Researcher: The target is the RQC P-site tRNA stabilizing factor from the Terrabacteria group.

Target sequence: MRLDRYLKVSRLIKRRSVAKEVADGGSIFVNGRVAKPSTEVKIGDELELKLGRNIIGVKVVLLLDHADVLQAEEMYEILYQESMTERRS

Starting minibinder sequence: SEAALLLYLVQNDSKGYDKYVDRQFDKVENASFEEAKKILRKLAEALFEDDEEMREEHLLSIDNAKSMADLEEILAAVIALAVKYLKDKANQ

This is the structural model for those sequences.
Amino acid sequence: MRLDRYLKVSRLIKRRSVAKEVADGGSIFVNGRVAKPSTEVKIGDELELKLGRNIIGVKVVLLLDHADVLQAEEMYEILYQESMTERRS
Amino acid sequence: SEAALLLYLVQNDSKGYDKYVDRQFDKVENASFEEAKKILRKLAEALFEDDEEMREEHLLSIDNAKSMADLEEILAAVIALAVKYLKDKANQ
């Protein structure tokens, strides 16, 4: 599944245009490597989203082509949430 | 409250949730940079009213933003983390 679509369907970044922009800006990592909007996402992948000063790490748990909000939350598990200031700890 | 509305939408009205989120992005995109910062500060204060650490972290992120693209990133974070936070609180 494309990264930009995964972010939209999972509601991690609900607006696909924003998901594309964030990924094109180099702010999203898949398994430690910078990703593109077209990067393939699979179950078990670890994503890091740098959104402003917040760093959100998620594990891909489920791939759904379509999901409501509650199903969307089942698509990932939040592994960590940090600020850029807190990374040194 | 805004937090109660968001929690209701997440639990009961998936289409309403999507419209709510799209409206927040529209408000930010259609405002000046400084007005968009004000909109986003009010949202973070409302959604994280019971979590000083999350509230202050997002307010700092907003203050450090340098572009509209930065604010859209922060809005995405606020929405995603507020949903998680509010559901966790409701299950206590």

Modeller: All structures and binding effects here are computed, not measured.

Researcher: Which binds more tightly, the starting binder or its Val21Thr variant?

Modeller: The starting binder, by a wide predicted margin. Either side chain, in binder helix 2, rests against target Lys14. A hydroxyl may suit that spot less than a methyl, but the contacts don't explain so large a drop.

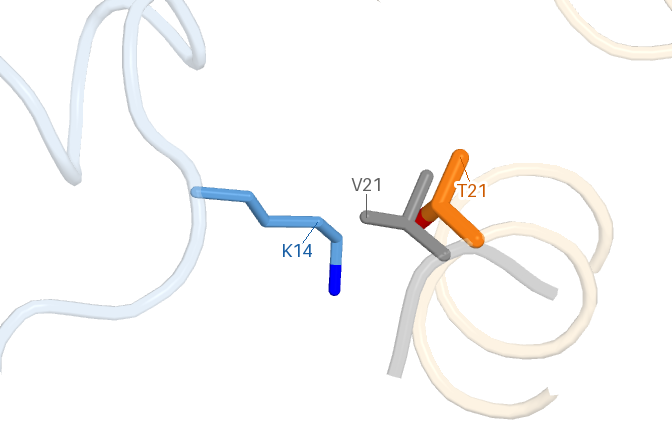
Val21Thr beside target Lys14, with the old side chain gray, the new one orange and the target blue. Dashes in these pictures mark polar contacts in a single prediction; the discussion ignores those that don't recur across predictions.

Researcher: Is Ala77Leu tolerated without loss of affinity?

Modeller: No, predicted affinity falls sharply. The alanine, in binder helix 5, sits against target Leu51. With leucine, the binder cannot be placed reliably, possibly because there is too little room.

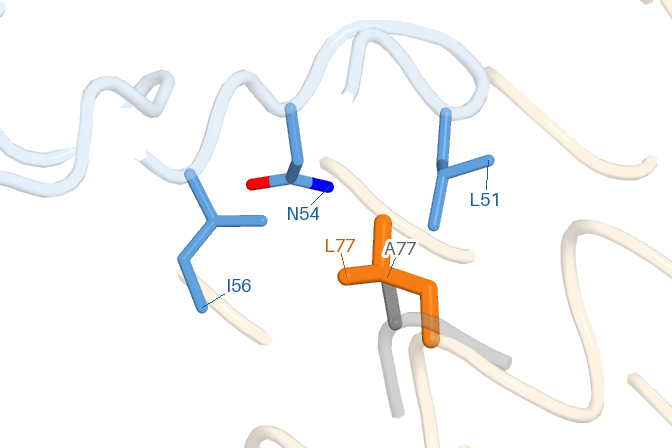
Ala77Leu with target Leu51, Asn54 and Ile56.

Researcher: Do Phe25Asp, Met54Leu and Glu73Ser together leave binding unchanged?

Modeller: No, modelled binding drops greatly. Binder Phe25 originally lies against target Arg15 and Val18, Met54 grazes target Gln81, and Glu73 meets target Val22, Leu51 and Gly52. The variant's placement is uncertain, and no single change can be blamed.

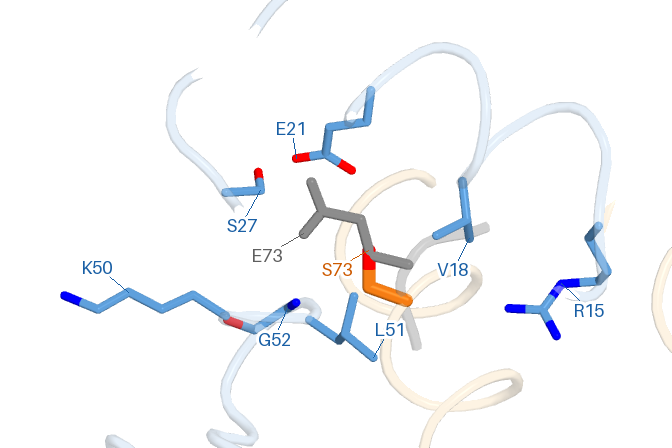
Glu73Ser with nearby target residues, including Ser27, Leu51 and Gly52.

Researcher: Should I worry about combining Glu57Tyr, Glu73Ile and Ala77Gly?

Modeller: Yes, binding is predicted to be far worse. Binder position 57 still touches target Ser83, but isoleucine loses the hydrogen bond to target Gly52's backbone, and glycine scarcely reaches target Leu51. Glycine may also loosen the helix, though these effects aren't separable.

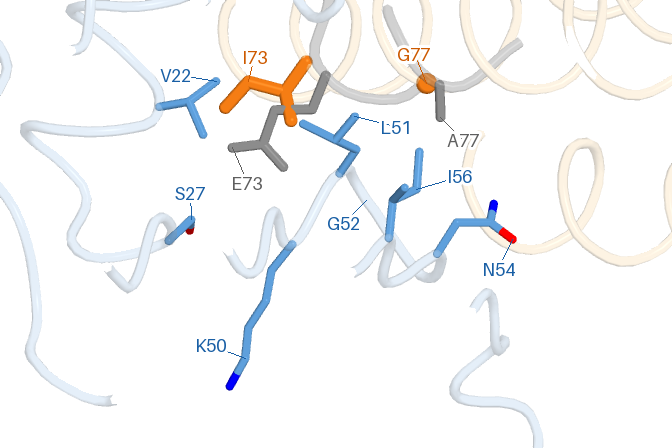
Glu73Ile and Ala77Gly with target residues including Val22, Leu51 and Gly52.

Researcher: Which binds more tightly, the Phe25Tyr variant or the starting design?

Modeller: The variant is predicted to, and becomes the best design so far. Both rings lie against target Arg15 and Val18. Tyrosine's hydroxyl may suit the polar surroundings, but no new contact explains the gain.

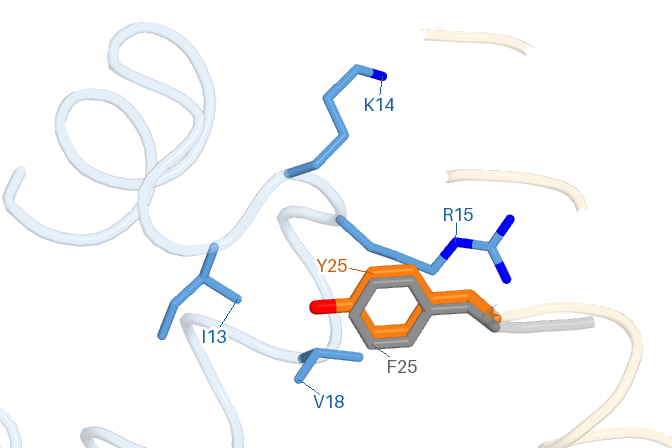
Phe25Tyr with target Ile13, Lys14, Arg15 and Val18.

Researcher: Can that design take Glu29Pro without losing affinity?

Modeller: No, a large loss is predicted. The glutamate forms a salt bridge with target Arg15, whereas proline makes no lasting contact. Proline also lacks a backbone amide hydrogen and may distort binder helix 2.

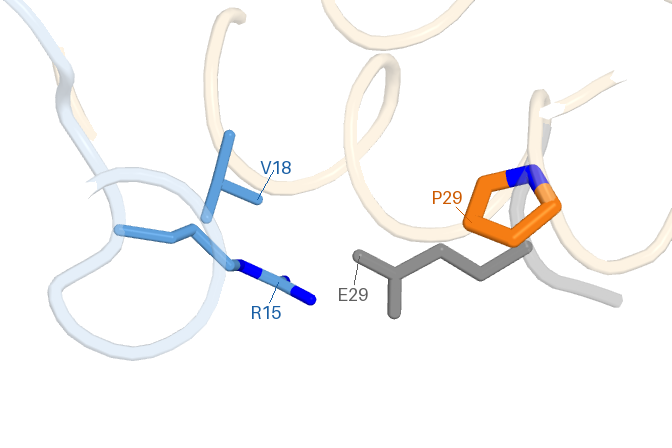
Glu29Pro with target Arg15 and Val18.

Researcher: Does Leu60Asp leave binding unchanged?

Modeller: Yes, predicted binding is about the same, so leucine stays. This helix 4 position trades packing against target Arg53 for a salt bridge with it, perhaps an even exchange.

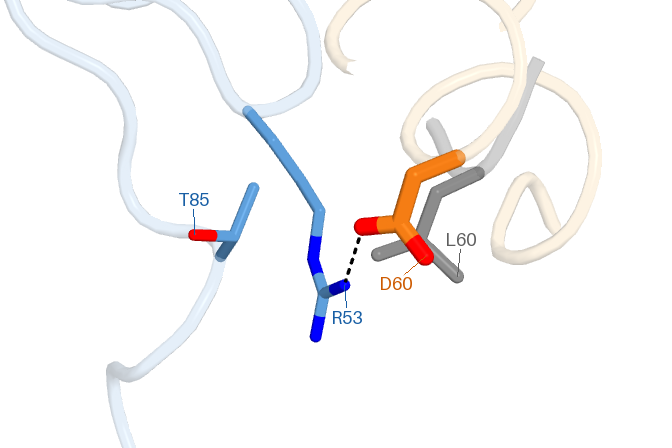
Leu60Asp with target Arg53 and Thr85.

Researcher: Is a trial of Val10Met, Glu57Gln and Lys87Asn cause for concern?

Modeller: Yes, binding is expected to weaken. Binder position 10 only skims the target either way. Position 57 exchanges a salt bridge with target Arg53 for a hydrogen bond to target Gln81, and position 87's bridge to target Glu73 becomes a hydrogen bond. Losing charge pairs may be the cost.

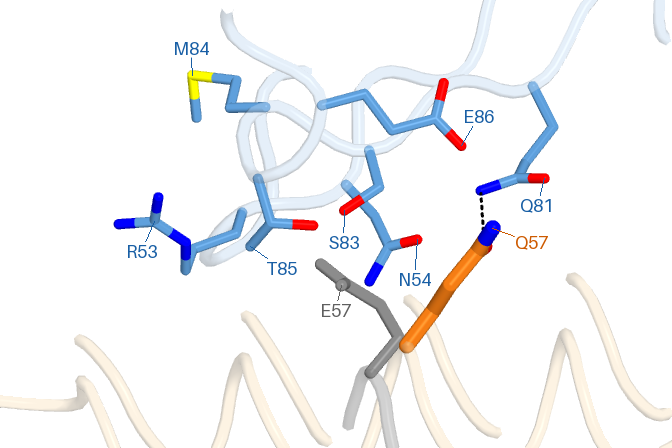
Glu57Gln with target residues including Arg53, Gln81 and Ser83.

Researcher: Which binds more tightly, the best design so far or a variant with Glu57Pro, Leu60Ile and Val83Phe?

Modeller: The predictions favor the best design so far. Isoleucine still touches target Arg53, and phenylalanine adds packing against target Val69 and Glu73. Proline, however, gives up the Arg53 salt bridge and may strain binder helix 4. Their individual shares are unknown.

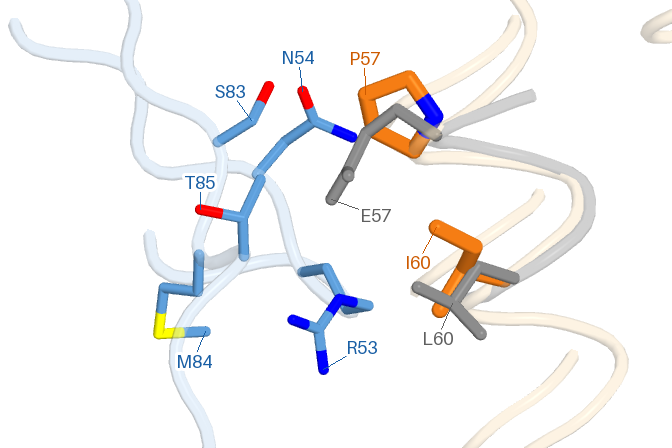
Glu57Pro and Leu60Ile with target residues including Arg53 and Ser83.

Researcher: Is Glu72His tolerated?

Modeller: Yes, and predicted affinity even improves, so it is carried forward. The glutamate sits near target Glu21, a like charge. Histidine keeps the contact with target Val18 while touching and hydrogen bonding to Glu21, probably replacing repulsion with attraction. Binder Glu73 also gains a hydrogen bond to target Ser27.

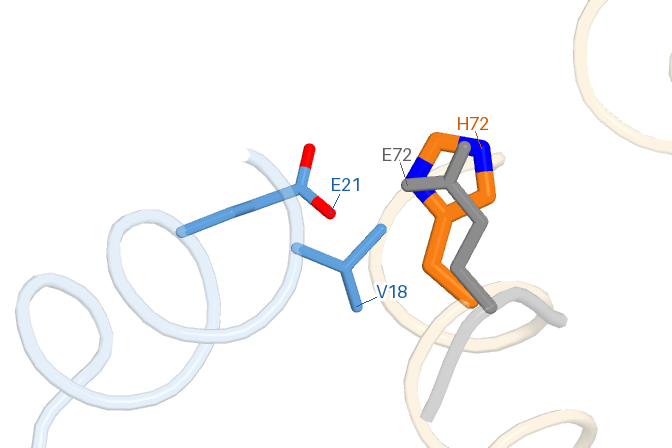
Glu72His with target Val18 and Glu21.

Researcher: Does adding Ser61Asp, Asn64Glu and Ala80Val leave binding unchanged?

Modeller: No, computed binding goes up, and all three are kept. Aspartate retains serine's hydrogen bond to target Arg53's backbone and also touches target Gly52. Glutamate forms a salt bridge with Arg53, which asparagine only brushes. Valine settles against target Leu12, which alanine hardly reaches. Charge pairing and fuller packing may both contribute.

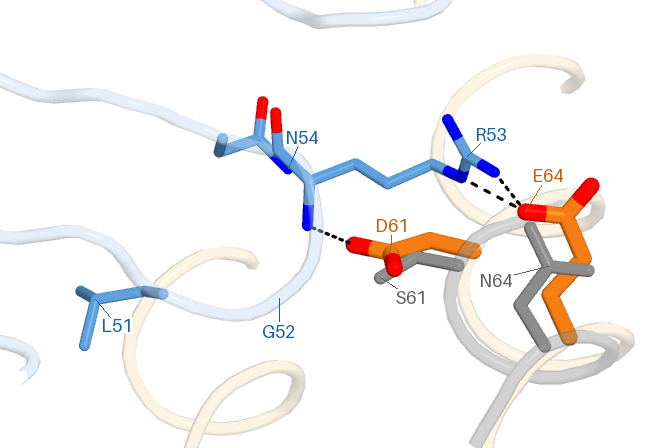
Ser61Asp and Asn64Glu with target Leu51, Gly52, Arg53 and Asn54.

Researcher: Should I worry about Glu57Gln on its own?

Modeller: No, it is predicted to leave binding about the same, and isn't kept. It removes a like charge near target Glu86, hydrogen bonds to target Asn54 and touches target Ser83. Binder Glu73 loses its bond to target Ser27, which may offset those gains.

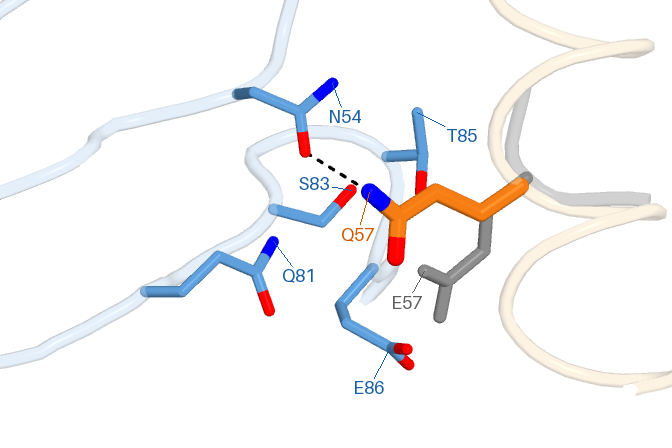
Glu57Gln with target residues including Asn54, Ser83 and Glu86.

Researcher: Which binds more tightly, the binder with Glu73Ala or the best design so far?

Modeller: Neither; they look equivalent in the predictions, so glutamate stays. Alanine keeps the contact with target Leu51 but loses target Val22 and the hydrogen bonds to target Ser27 and Gly52. Those seem dispensable in this design.

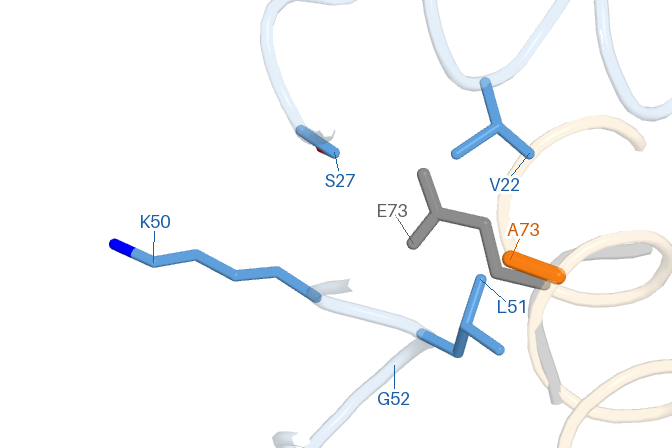
Glu73Ala with target Val22, Ser27, Lys50, Leu51 and Gly52.

Researcher: Is Tyr17Phe tolerated without loss of affinity?

Modeller: Yes, with predicted affinity essentially unchanged. Either ring rests on target Val69, suggesting the hydroxyl adds little. Tyrosine stays.

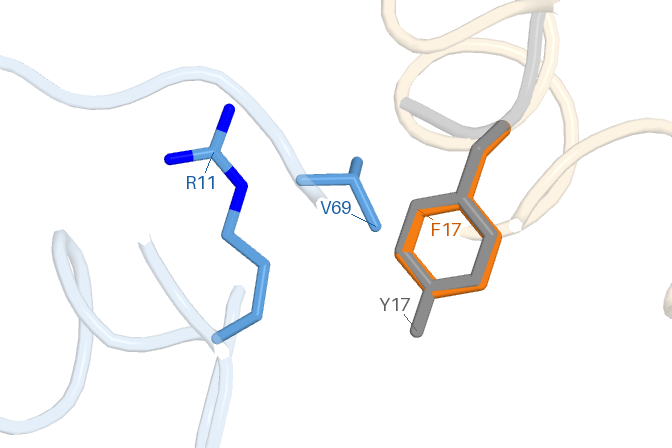
Tyr17Phe with target Arg11 and Val69.

Researcher: Does Lys84Leu leave binding as it is?

Modeller: Yes, modelled binding holds level, and lysine stays. Both side chains lean on target Ile78, so lysine probably contributes through its hydrocarbon stretch.

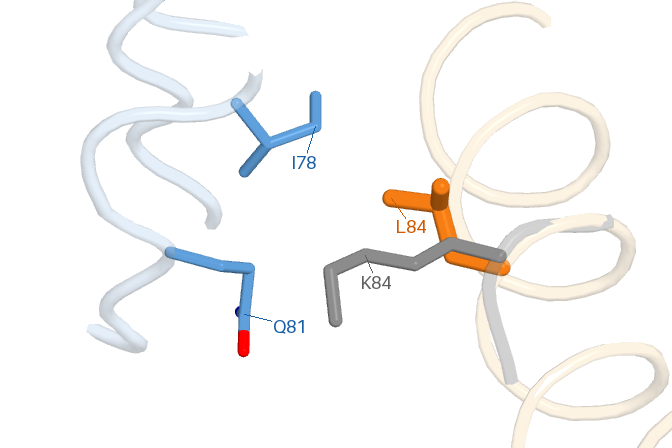
Lys84Leu with target Ile78 and Gln81.

Researcher: Is Val80Ile anything to worry about?

Modeller: No, expected binding is similar, so valine remains. Isoleucine keeps the contact with target Leu12 and reaches target Ile56. Meanwhile binder Ser14 and Ala76 lose packing against target Asp68 and Ile13, respectively, perhaps cancelling the benefit.

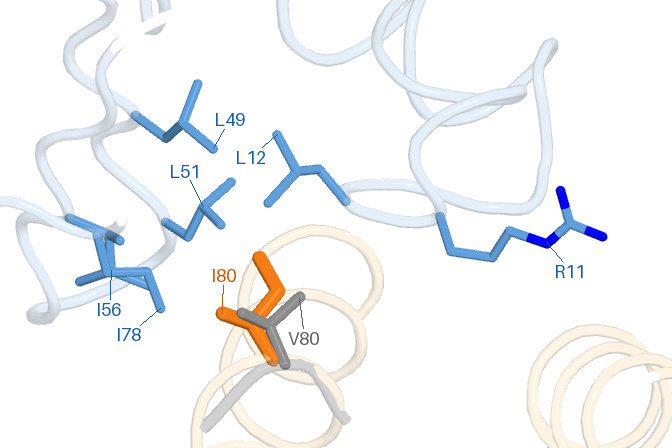
Val80Ile with target residues including Leu12 and Ile56.

Researcher: Between the Lys84Met variant and the best design so far, which binds more tightly?

Modeller: Neither is predicted to, so lysine again stays. Methionine makes the same contact with target Ile78, which suggests the positive charge is optional.

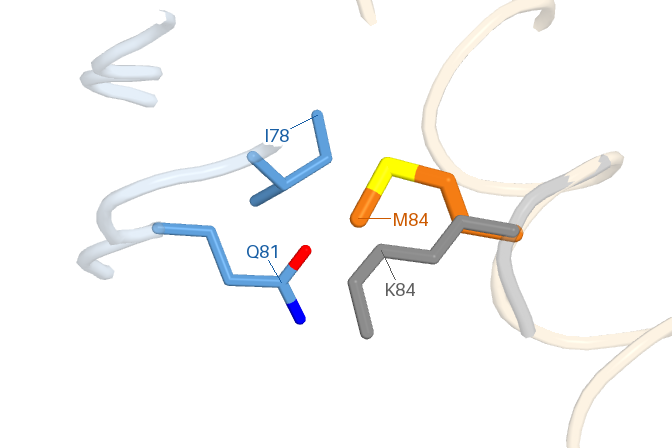
Lys84Met with target Ile78 and Gln81.

Researcher: Are Tyr17His, Glu53Arg and Lys84Glu tolerated together?

Modeller: No, predicted affinity falls steeply, and the binder docks differently. Its position 17 moves from target Val69 to Ala19 and Lys20. Position 53 leaves target Glu86 for a salt bridge with target Asp4, beside the like charge of target Arg2. Position 84 shifts from target Ile78 to Ile28. Any of the changes could drive the rearrangement.

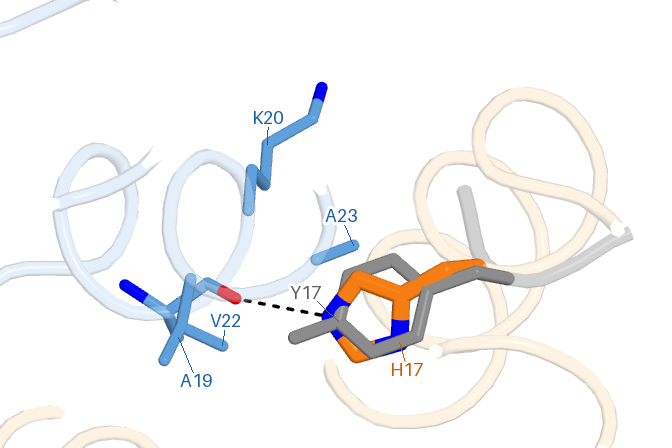
Tyr17His, with the old binder laid onto the new pose, beside target Ala19, Lys20, Val22 and Ala23.

Researcher: Which design is best overall?

Modeller: The one carrying Phe25Tyr, Ser61Asp, Asn64Glu, Glu72His and Ala80Val. It is predicted to bind far better than the start, with a confidently modelled interface.

Final sequence: SEAALLLYLVQNDSKGYDKYVDRQYDKVENASFEEAKKILRKLAEALFEDDEEMREEHLLDIDEAKSMADLHEILAAVIVLAVKYLKDKANQ

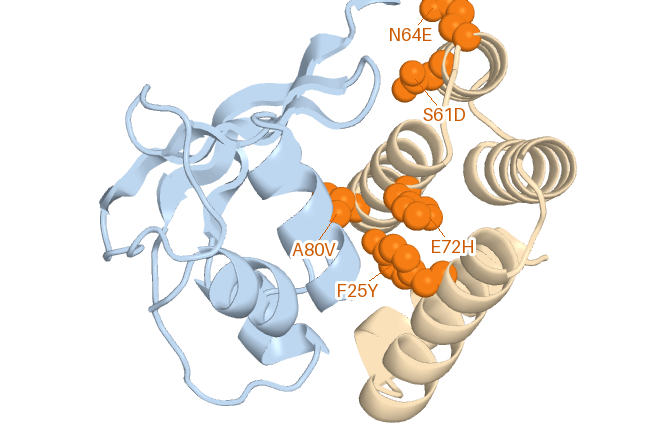
The final complex, with the target pale blue, the binder pale orange and side chains that differ from the start as orange spheres.

Researcher: What does this target want from a binder?

Modeller: The predictions favor acidic side chains facing its basic loops. Binder Asp18, Asp22, Asp26 and Glu29 pair with the target patch of Arg11, Lys14 and Arg15. Binder Asp61 and Glu64 meet target Arg53, though their benefit is seen only together with Val80. Opposite the target's acids, the favored design has His72 at target Glu21 and Lys87 at target Glu73.

For packing, the predictions favor tyrosine at binder position 25, valine at 21 and alanine at 77. They accept tyrosine or phenylalanine at 17, valine or isoleucine at 80, and lysine, leucine or methionine at 84. They argue against threonine at 21, leucine at 77, proline at 29 and glutamate at 72, and, less certainly, against proline or glycine elsewhere in the interface helices.